Side-chain changes in a nanobody against a Hyphobacterium helix-turn-helix regulator

The target was a helix-turn-helix transcriptional regulator from Hyphobacterium, possibly a single domain of it. The site spanned helices and adjoining loops, where alanines and leucines formed a nonpolar patch among charged and polar residues. All structures and outcomes described here were computed, and none was measured in an assay.

Target sequence: MAQIIRSTEDLGAALRQARRKAGLTQMQVADALGFSHQWISEIESGKPNARIGAILEVAAALNLTLKASSVE

Starting nanobody (VHH): QVQLQESGGGLVQAGGSLRLSCKASGIISIFDLVTWYRQAPGKERELVALIAKGDRTATVDSVKGRFTISRDNVQNTVYLEMNNLKPEDTAVYYCNAQRLRTLTQYWGQGTQVTVSS

Modelled complex:
């Protein structure tokens, strides 16, 4: 069942879940994708104003698909 | 369109070794991330190891110290060297390559690895 994302906190939680399911640490993801460990920790905690392109790169690397719906 | 082909799977006794290859039909170095996944019968597909630009790598804890991922940009191939294989490593192994900026990804067809006790 797809998660509903209404906030950066929801998005951060989804990213953390995908990373943990993959069995990777925050440091491993950061190092592999060229981000700081602190930045990965911040986006998983719901950091506002993060670059959306970078968020999507992390999601893609963790095999997390984001879908958009306007009205059911 | 890039095609990925895995090879090197087979049947091996516990404690043995295999080297899997993921050969690209084009230039492998254009991808930001190449990842090996595996899927055992009745289980979800799981990440095993990845190699990013600059040859930075990560491996999951269950195979750390036993599996090594590497890349050969001349042969356009990514390898997974698997040592000290265990029956729980039995799975179909898949290669995935991504260009993260464009969110483009390609999957191979998979290669079977079977480890007998």

Residues were numbered sequentially along each chain, without an antibody numbering scheme. In the starting model, the binder's framework supplied a salt bridge from Glu44 to target Lys21 and laid Leu47 against target Ala22 and Leu24. Its variable loops also took part: CDR1 met target Ala61, CDR2 met target Gln28, Asp31 and Ala32, and CDR3 covered target Leu56, Glu57 and Ala60. Each variant was made from, and compared with, the best design so far, termed the baseline.

Variant 1. Lysine in place of Leu103 and phenylalanine in place of Gln105, both in CDR3, were predicted to diminish binding. Leu103 had rested on target Leu56, while Gln105 had only grazed target Asn63. The variant could not be placed reliably, so its contacts were unknown, but a charged lysine was plausibly a poor partner for the target leucine.

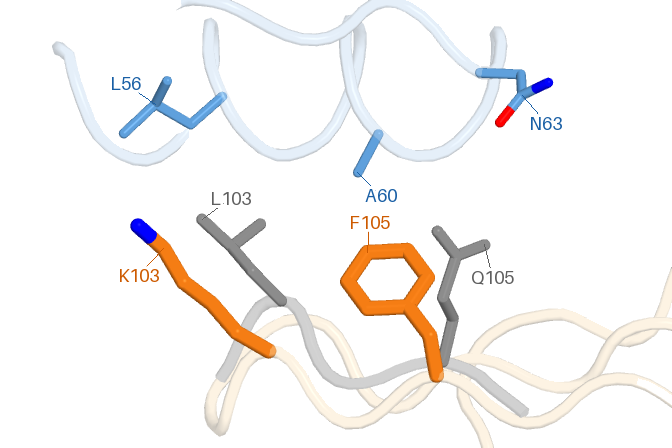
Lysine in place of Leu103 and phenylalanine in place of Gln105, overlaid on the baseline pose, with old side chains gray, new ones orange and target Leu56, Ala60 and Asn63 blue. Here and below, any dashes link polar atoms that lie close in one sampled model; the text goes by what most predictions agree on, which may be fewer bonds.

Variant 2. With tyrosine in place of Leu33 and histidine in place of Leu100, the modelled interface deteriorated. Binder Leu33 in CDR1 had contacted target Ala61, and Leu100 in CDR3 had lain against target Glu57 and Ala60. No dependable arrangement emerged. Rigid, more polar rings may have fitted this alanine surface less well than the leucines.

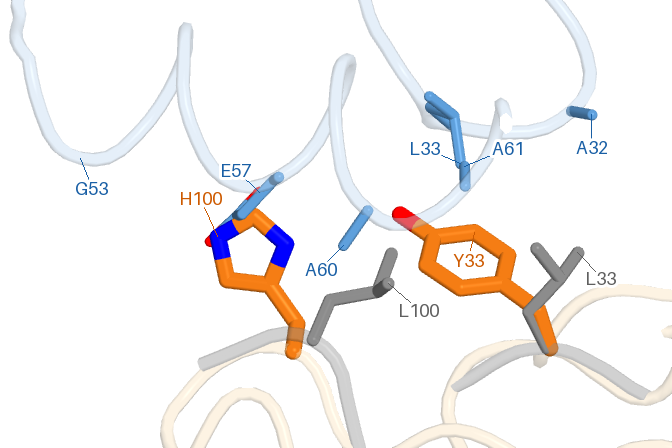
Tyrosine in place of Leu33 and histidine in place of Leu100, overlaid on the baseline pose near target Glu57, Ala60 and Ala61.

Variant 3. Phenylalanine in place of Leu50 and leucine in place of Gln105 left predicted binding essentially unchanged. In CDR2, Leu50 had skimmed target Leu24 and Ala32, whereas the larger ring pressed against target Ala32, Leu33 and Ala61. Leu105 found no lasting partner. Among other shifts, binder Tyr37 gained a hydrogen bond to target Asn63, but binder Leu47 lost its hold on target Ala22 and Leu24. Gains and losses apparently cancelled, and the changes were not kept.

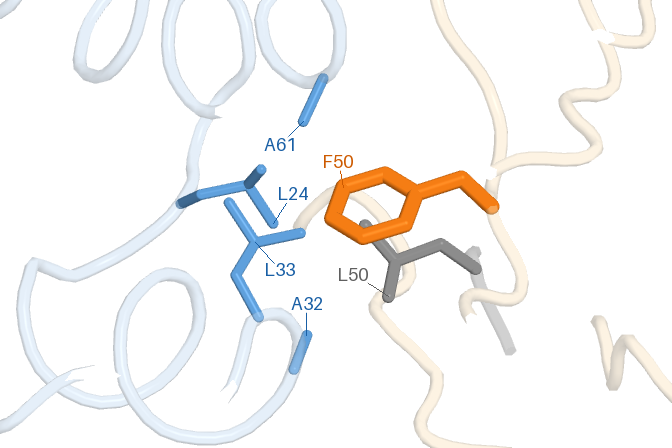
Phenylalanine in place of Leu50, with target Leu24, Ala32, Leu33 and Ala61.

Variant 4. Methionine in place of Leu50, valine in place of Ala58 and proline in place of Leu100 together caused the modelled interface to deteriorate. Ala58 in CDR2 had sat against target Gln28, and the variant's own position was uncertain. Valine may have crowded that spot, or proline may have bent CDR3 away from target Glu57 and Ala60; neither effect could be separated from that of methionine.

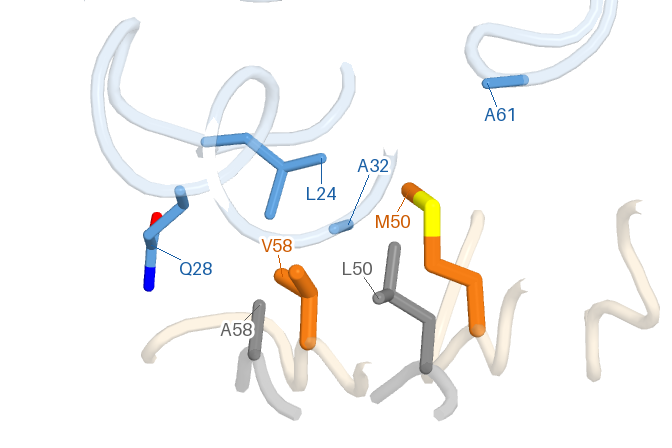
Valine in place of Ala58 and methionine in place of Leu50, with target Leu24, Gln28, Ala32 and Ala61.

Variant 5. Combining phenylalanine in place of Arg56 with tyrosine in place of Leu100 was predicted to diminish binding. Arg56 in CDR2 had hydrogen-bonded to the backbone of target Asp31 and leaned on target Ala32. A phenylalanine side chain cannot donate that bond, which offered one explanation, although the new complex was too uncertain to confirm it.

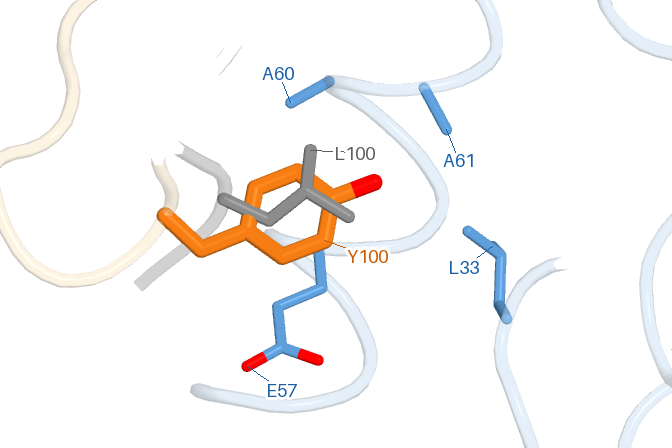
Tyrosine in place of Leu100, overlaid on the baseline pose near target Leu33, Glu57, Ala60 and Ala61.

Variant 6. When asparagine in place of Arg56 accompanied tyrosine in place of Leu100, the modelled interface again deteriorated. No trustworthy placement was obtained. Asparagine can donate hydrogen bonds but may have been too short to reach target Asp31. Alternatively, the tyrosine shared with variant 5 could have accounted for both results.

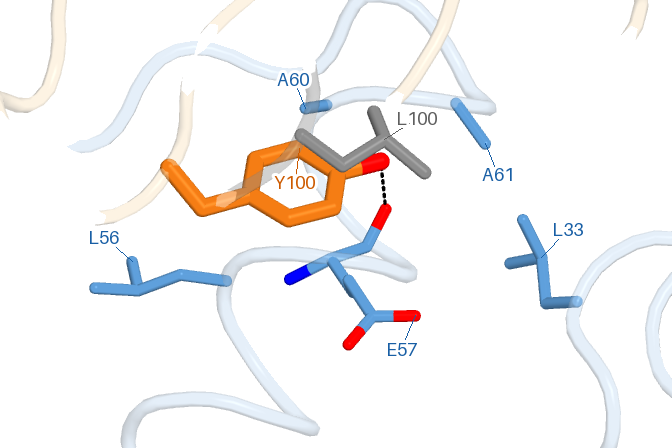
Tyrosine in place of Leu100, with target Leu56, Glu57, Ala60 and Ala61.

Variant 7. Glycine in place of Gln98 and lysine in place of Leu103 were predicted to diminish binding. Gln98 in CDR3 had formed a hydrogen bond to the backbone of target Ala60. The new contacts could not be established, but removing that side chain while putting a charge beside target Leu56 probably loosened the loop's grip.

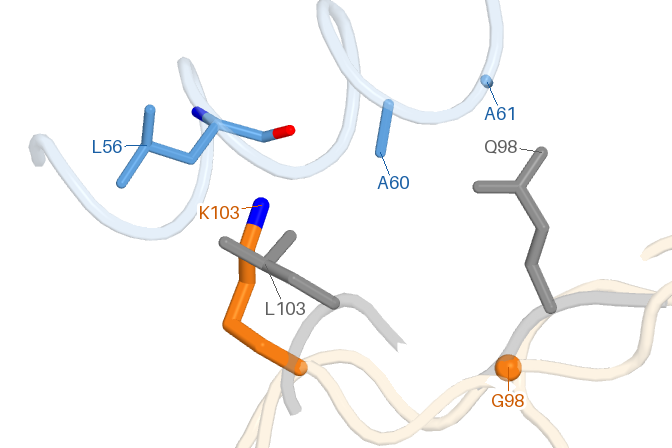
Glycine in place of Gln98 and lysine in place of Leu103, with target Leu56, Ala60 and Ala61.

Variant 8. With histidine in place of Arg56 and tyrosine in place of Gln105, the modelled interface deteriorated. The binder had no well-defined orientation. Since Gln105 had made little contact, losing arginine's long reach to target Asp31 seemed the likelier cause.

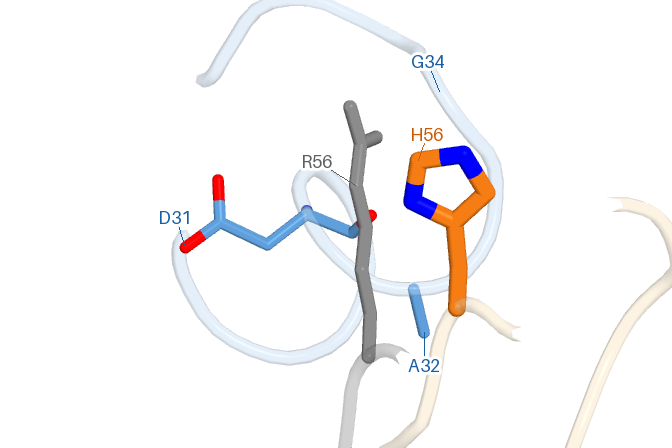
Histidine in place of Arg56, with target Asp31, Ala32 and Gly34.

Variant 9. Arginine in place of Lys53, isoleucine in place of Thr57 and tryptophan in place of Gln98 were predicted to boost binding. In CDR2, neither Lys53 nor Thr57 had held a steady contact. Arg53 now formed a salt bridge with target Glu57, a pairing suited to its broad, positively charged end, while Ile57 brushed target Ala32. Trp98 laid its ring on target Ala60, where glutamine had made a hydrogen bond. Binder Leu33 also reached target Ala60, although binder Val60 left target Gly23. The charge pair and added nonpolar contact may both have helped. All three changes entered the baseline.

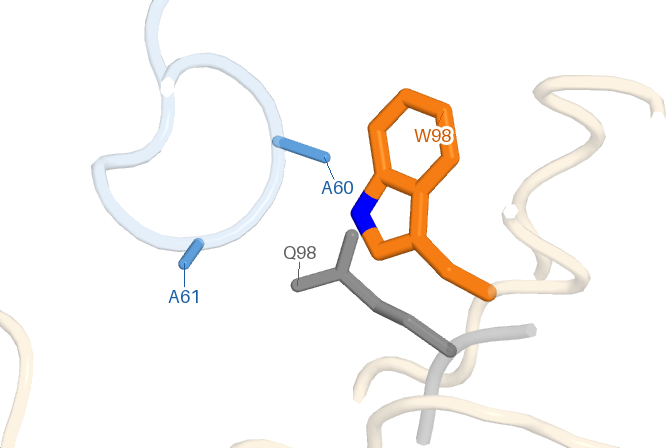
Tryptophan in place of Gln98, with target Ala60 and Ala61.

Variant 10. With isoleucine in place of Leu33, glutamine in place of Leu50 and asparagine in place of Arg53, the modelled interface deteriorated sharply. No reliable complex resulted. Neutral asparagine could not preserve the salt bridge to target Glu57, and polar glutamine may have been ill suited to target Leu24, Ala32 and Ala61. The role of isoleucine, at a position facing target Ala60 and Ala61, could not be separated.

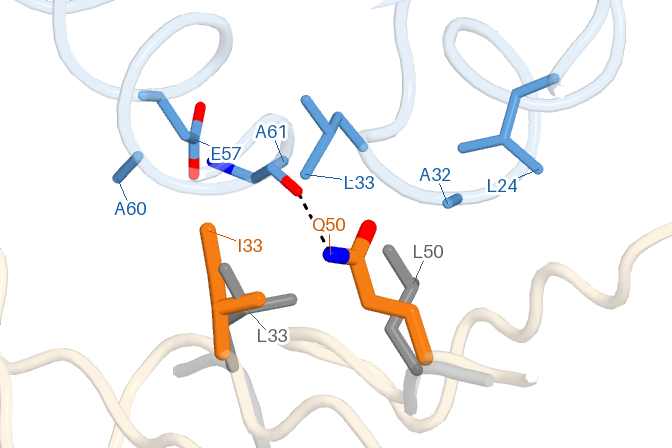
Isoleucine in place of Leu33 and glutamine in place of Leu50, with target Leu24, Ala32, Ala60 and Ala61.

Variant 11. Serine in place of Thr59 and lysine in place of Leu103 were predicted to diminish binding greatly. Thr59 in CDR2 had bonded to target Gln28 through its backbone, which serine could in principle also do. Although the variant's placement was unresolved, this pointed toward Lys103, which had also featured in variants 1 and 7.

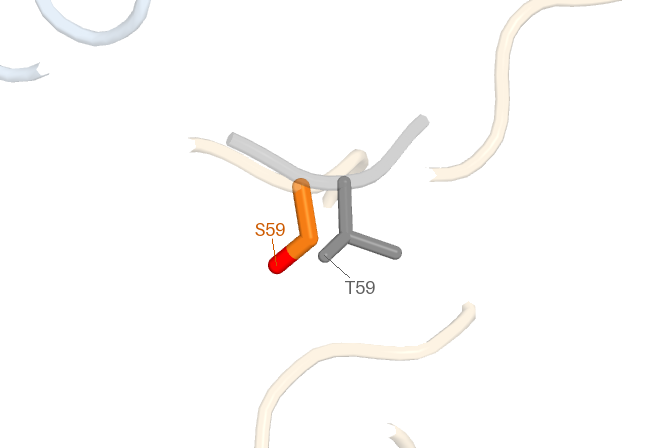
Serine in place of Thr59, with no target residue near enough to be drawn.

Variant 12. Glutamine in place of Arg56 and tryptophan in place of Ala58 made the modelled interface deteriorate severely. Arg56 had engaged target Asp31, Ala32 and Gly34, and Ala58 had lightly touched target Leu24, Gln28 and Ala32. The new geometry was uncertain, but glutamine may have fallen short of arginine's partners, and tryptophan may have overfilled the space of a methyl group.

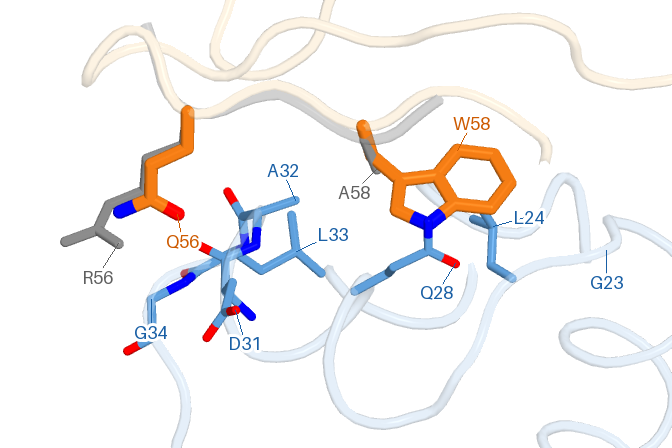
Glutamine in place of Arg56 and tryptophan in place of Ala58, overlaid on the baseline pose near target Leu24, Gln28, Asp31 and Ala32.

Variant 13. Isoleucine in place of Leu33 and tyrosine in place of Gln105 were predicted to boost binding greatly. Ile33 kept leucine's contacts with target Ala60 and Ala61. Gln105 had lacked a stable partner in this baseline, whereas Tyr105 settled against target Thr65. Binder Trp98 also reached that threonine and gained a hydrogen bond to target Asn63, suggesting that the gain came from aromatic coverage of this target loop. Both changes were carried forward. Each had appeared in a poorer variant (8 and 10), so the accompanying residues evidently mattered.

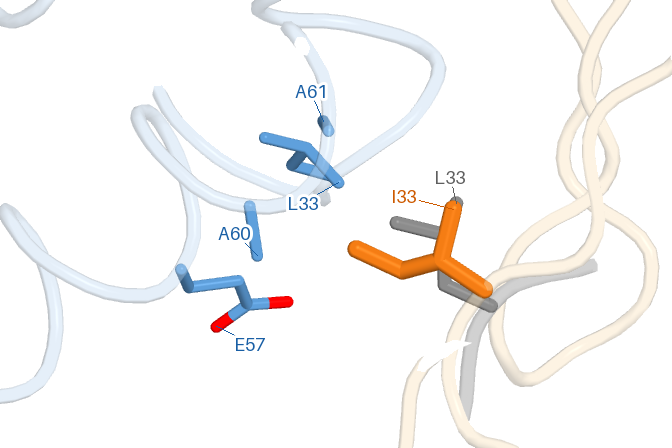
Isoleucine in place of binder Leu33, with target Leu33, Glu57, Ala60 and Ala61.

Variant 14. With threonine in place of Ala52 and tyrosine in place of Trp98, the modelled interface deteriorated steeply. Ala52 in CDR2 had scarcely reached target Ala32 and Leu33; threonine contacted both and hydrogen-bonded to the backbone of the former. Tyr98 retained target Ala60 but lost tryptophan's contacts with target Asn63 and Thr65. Elsewhere, binder Leu50 gained target Ala61 and binder Leu100 lost target Glu57. The added CDR2 contacts apparently could not offset the losses in CDR3.

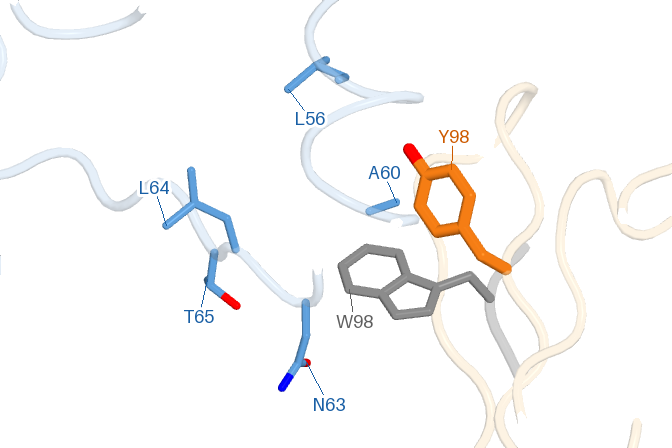
Tyrosine in place of Trp98, with target Ala60, Asn63 and Thr65.

Variant 15. Arginine in place of Ile33, paired with proline in place of Ala52, was predicted to diminish binding substantially. The model gave no credible placement. Arginine would have brought a long, charged side chain against nonpolar target Ala60 and Ala61, and proline may have distorted CDR2 beside binder Arg53.

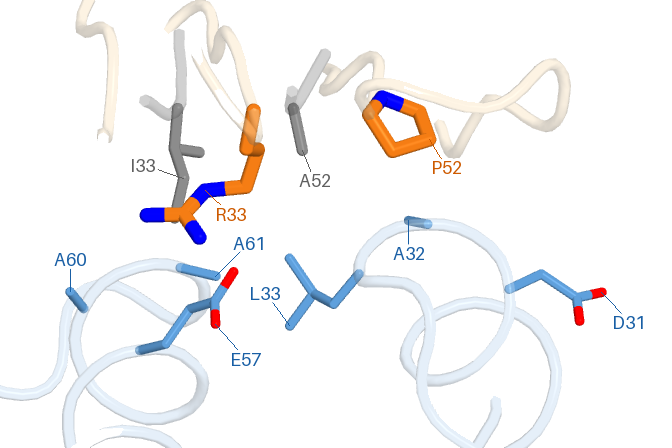
Arginine in place of Ile33 and proline in place of Ala52, with target Ala32, Leu33, Ala60 and Ala61.

Variant 16. Histidine in place of Trp98 and aspartate in place of Thr102 caused the modelled interface to deteriorate. Like tyrosine, histidine kept target Ala60 but missed target Asn63 and Thr65. Position 102 in CDR3 made no persistent contact before or after, so the smaller ring at position 98 was the more probable cause.

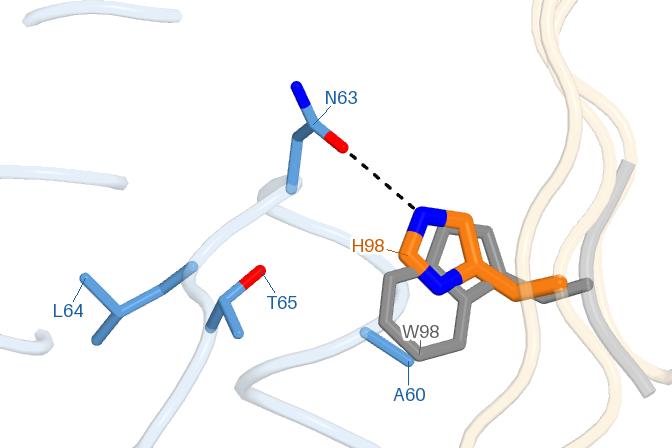
Histidine in place of Trp98, with target Ala60, Asn63, Leu64 and Thr65.

Variant 17. With glutamate in place of Gly54 and methionine in place of Leu103, the modelled interface improved. Neither residue at position 54 in CDR2 engaged the target steadily, and methionine, flexible and nonpolar, preserved the contact with target Leu56. Binder Asp61 in the framework gained a hydrogen bond to target Gln28, and binder Trp98 now also rested against target Asn63. The contacts at the changed positions did not themselves explain the gain. Both changes were kept.

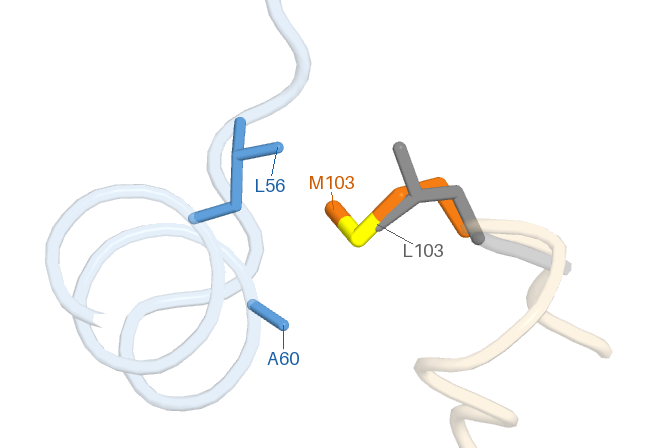
Methionine in place of Leu103, with target Leu56 and Ala60.

Variant 17 was the best design overall, with a confidently modelled interface and predicted binding far better than at the start. It carried Ile33, Arg53, Glu54, Ile57, Trp98, Met103 and Tyr105.

Final sequence: QVQLQESGGGLVQAGGSLRLSCKASGIISIFDIVTWYRQAPGKERELVALIAREDRIATVDSVKGRFTISRDNVQNTVYLEMNNLKPEDTAVYYCNAWRLRTMTYYWGQGTQVTVSS

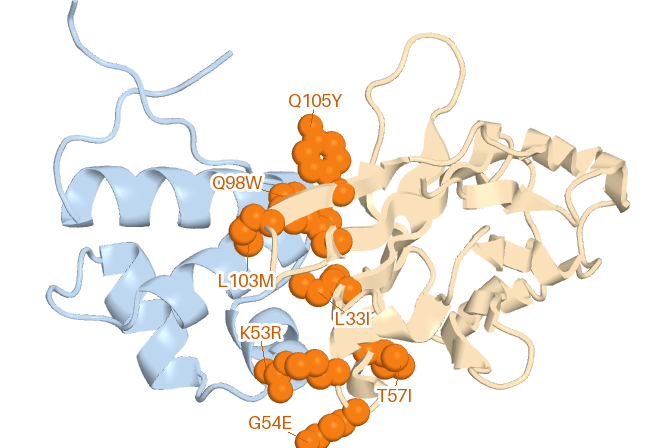
The whole final complex, with the target pale blue, the binder pale orange and side chains differing from the start as orange spheres.

For this target, the predictions favored nonpolar side chains of moderate size along the helix: binder Ile33 on target Ala60 and Ala61, Leu100 on target Glu57, and methionine or leucine at 103 on target Leu56. They favored large aromatics toward the adjoining loop, where binder Trp98 hydrogen-bonded to target Asn63 and the Ala60 backbone and joined Tyr105 on target Thr65. Polar anchors completed the interface: binder Glu44 with target Lys21, Arg53 with target Glu57 and the target Leu33 backbone, Arg56 with the target Asp31 backbone, and Asp61 and the Thr59 backbone with target Gln28.

The predictions disfavored lysine at binder position 103, smaller residues at 98, tyrosine or arginine at 33, the pairing of glutamine at 50 with asparagine at 53, larger residues at 52 or 58, and every tested replacement of Arg56 or Leu100. Because each variant combined changes, these preferences remained inferences.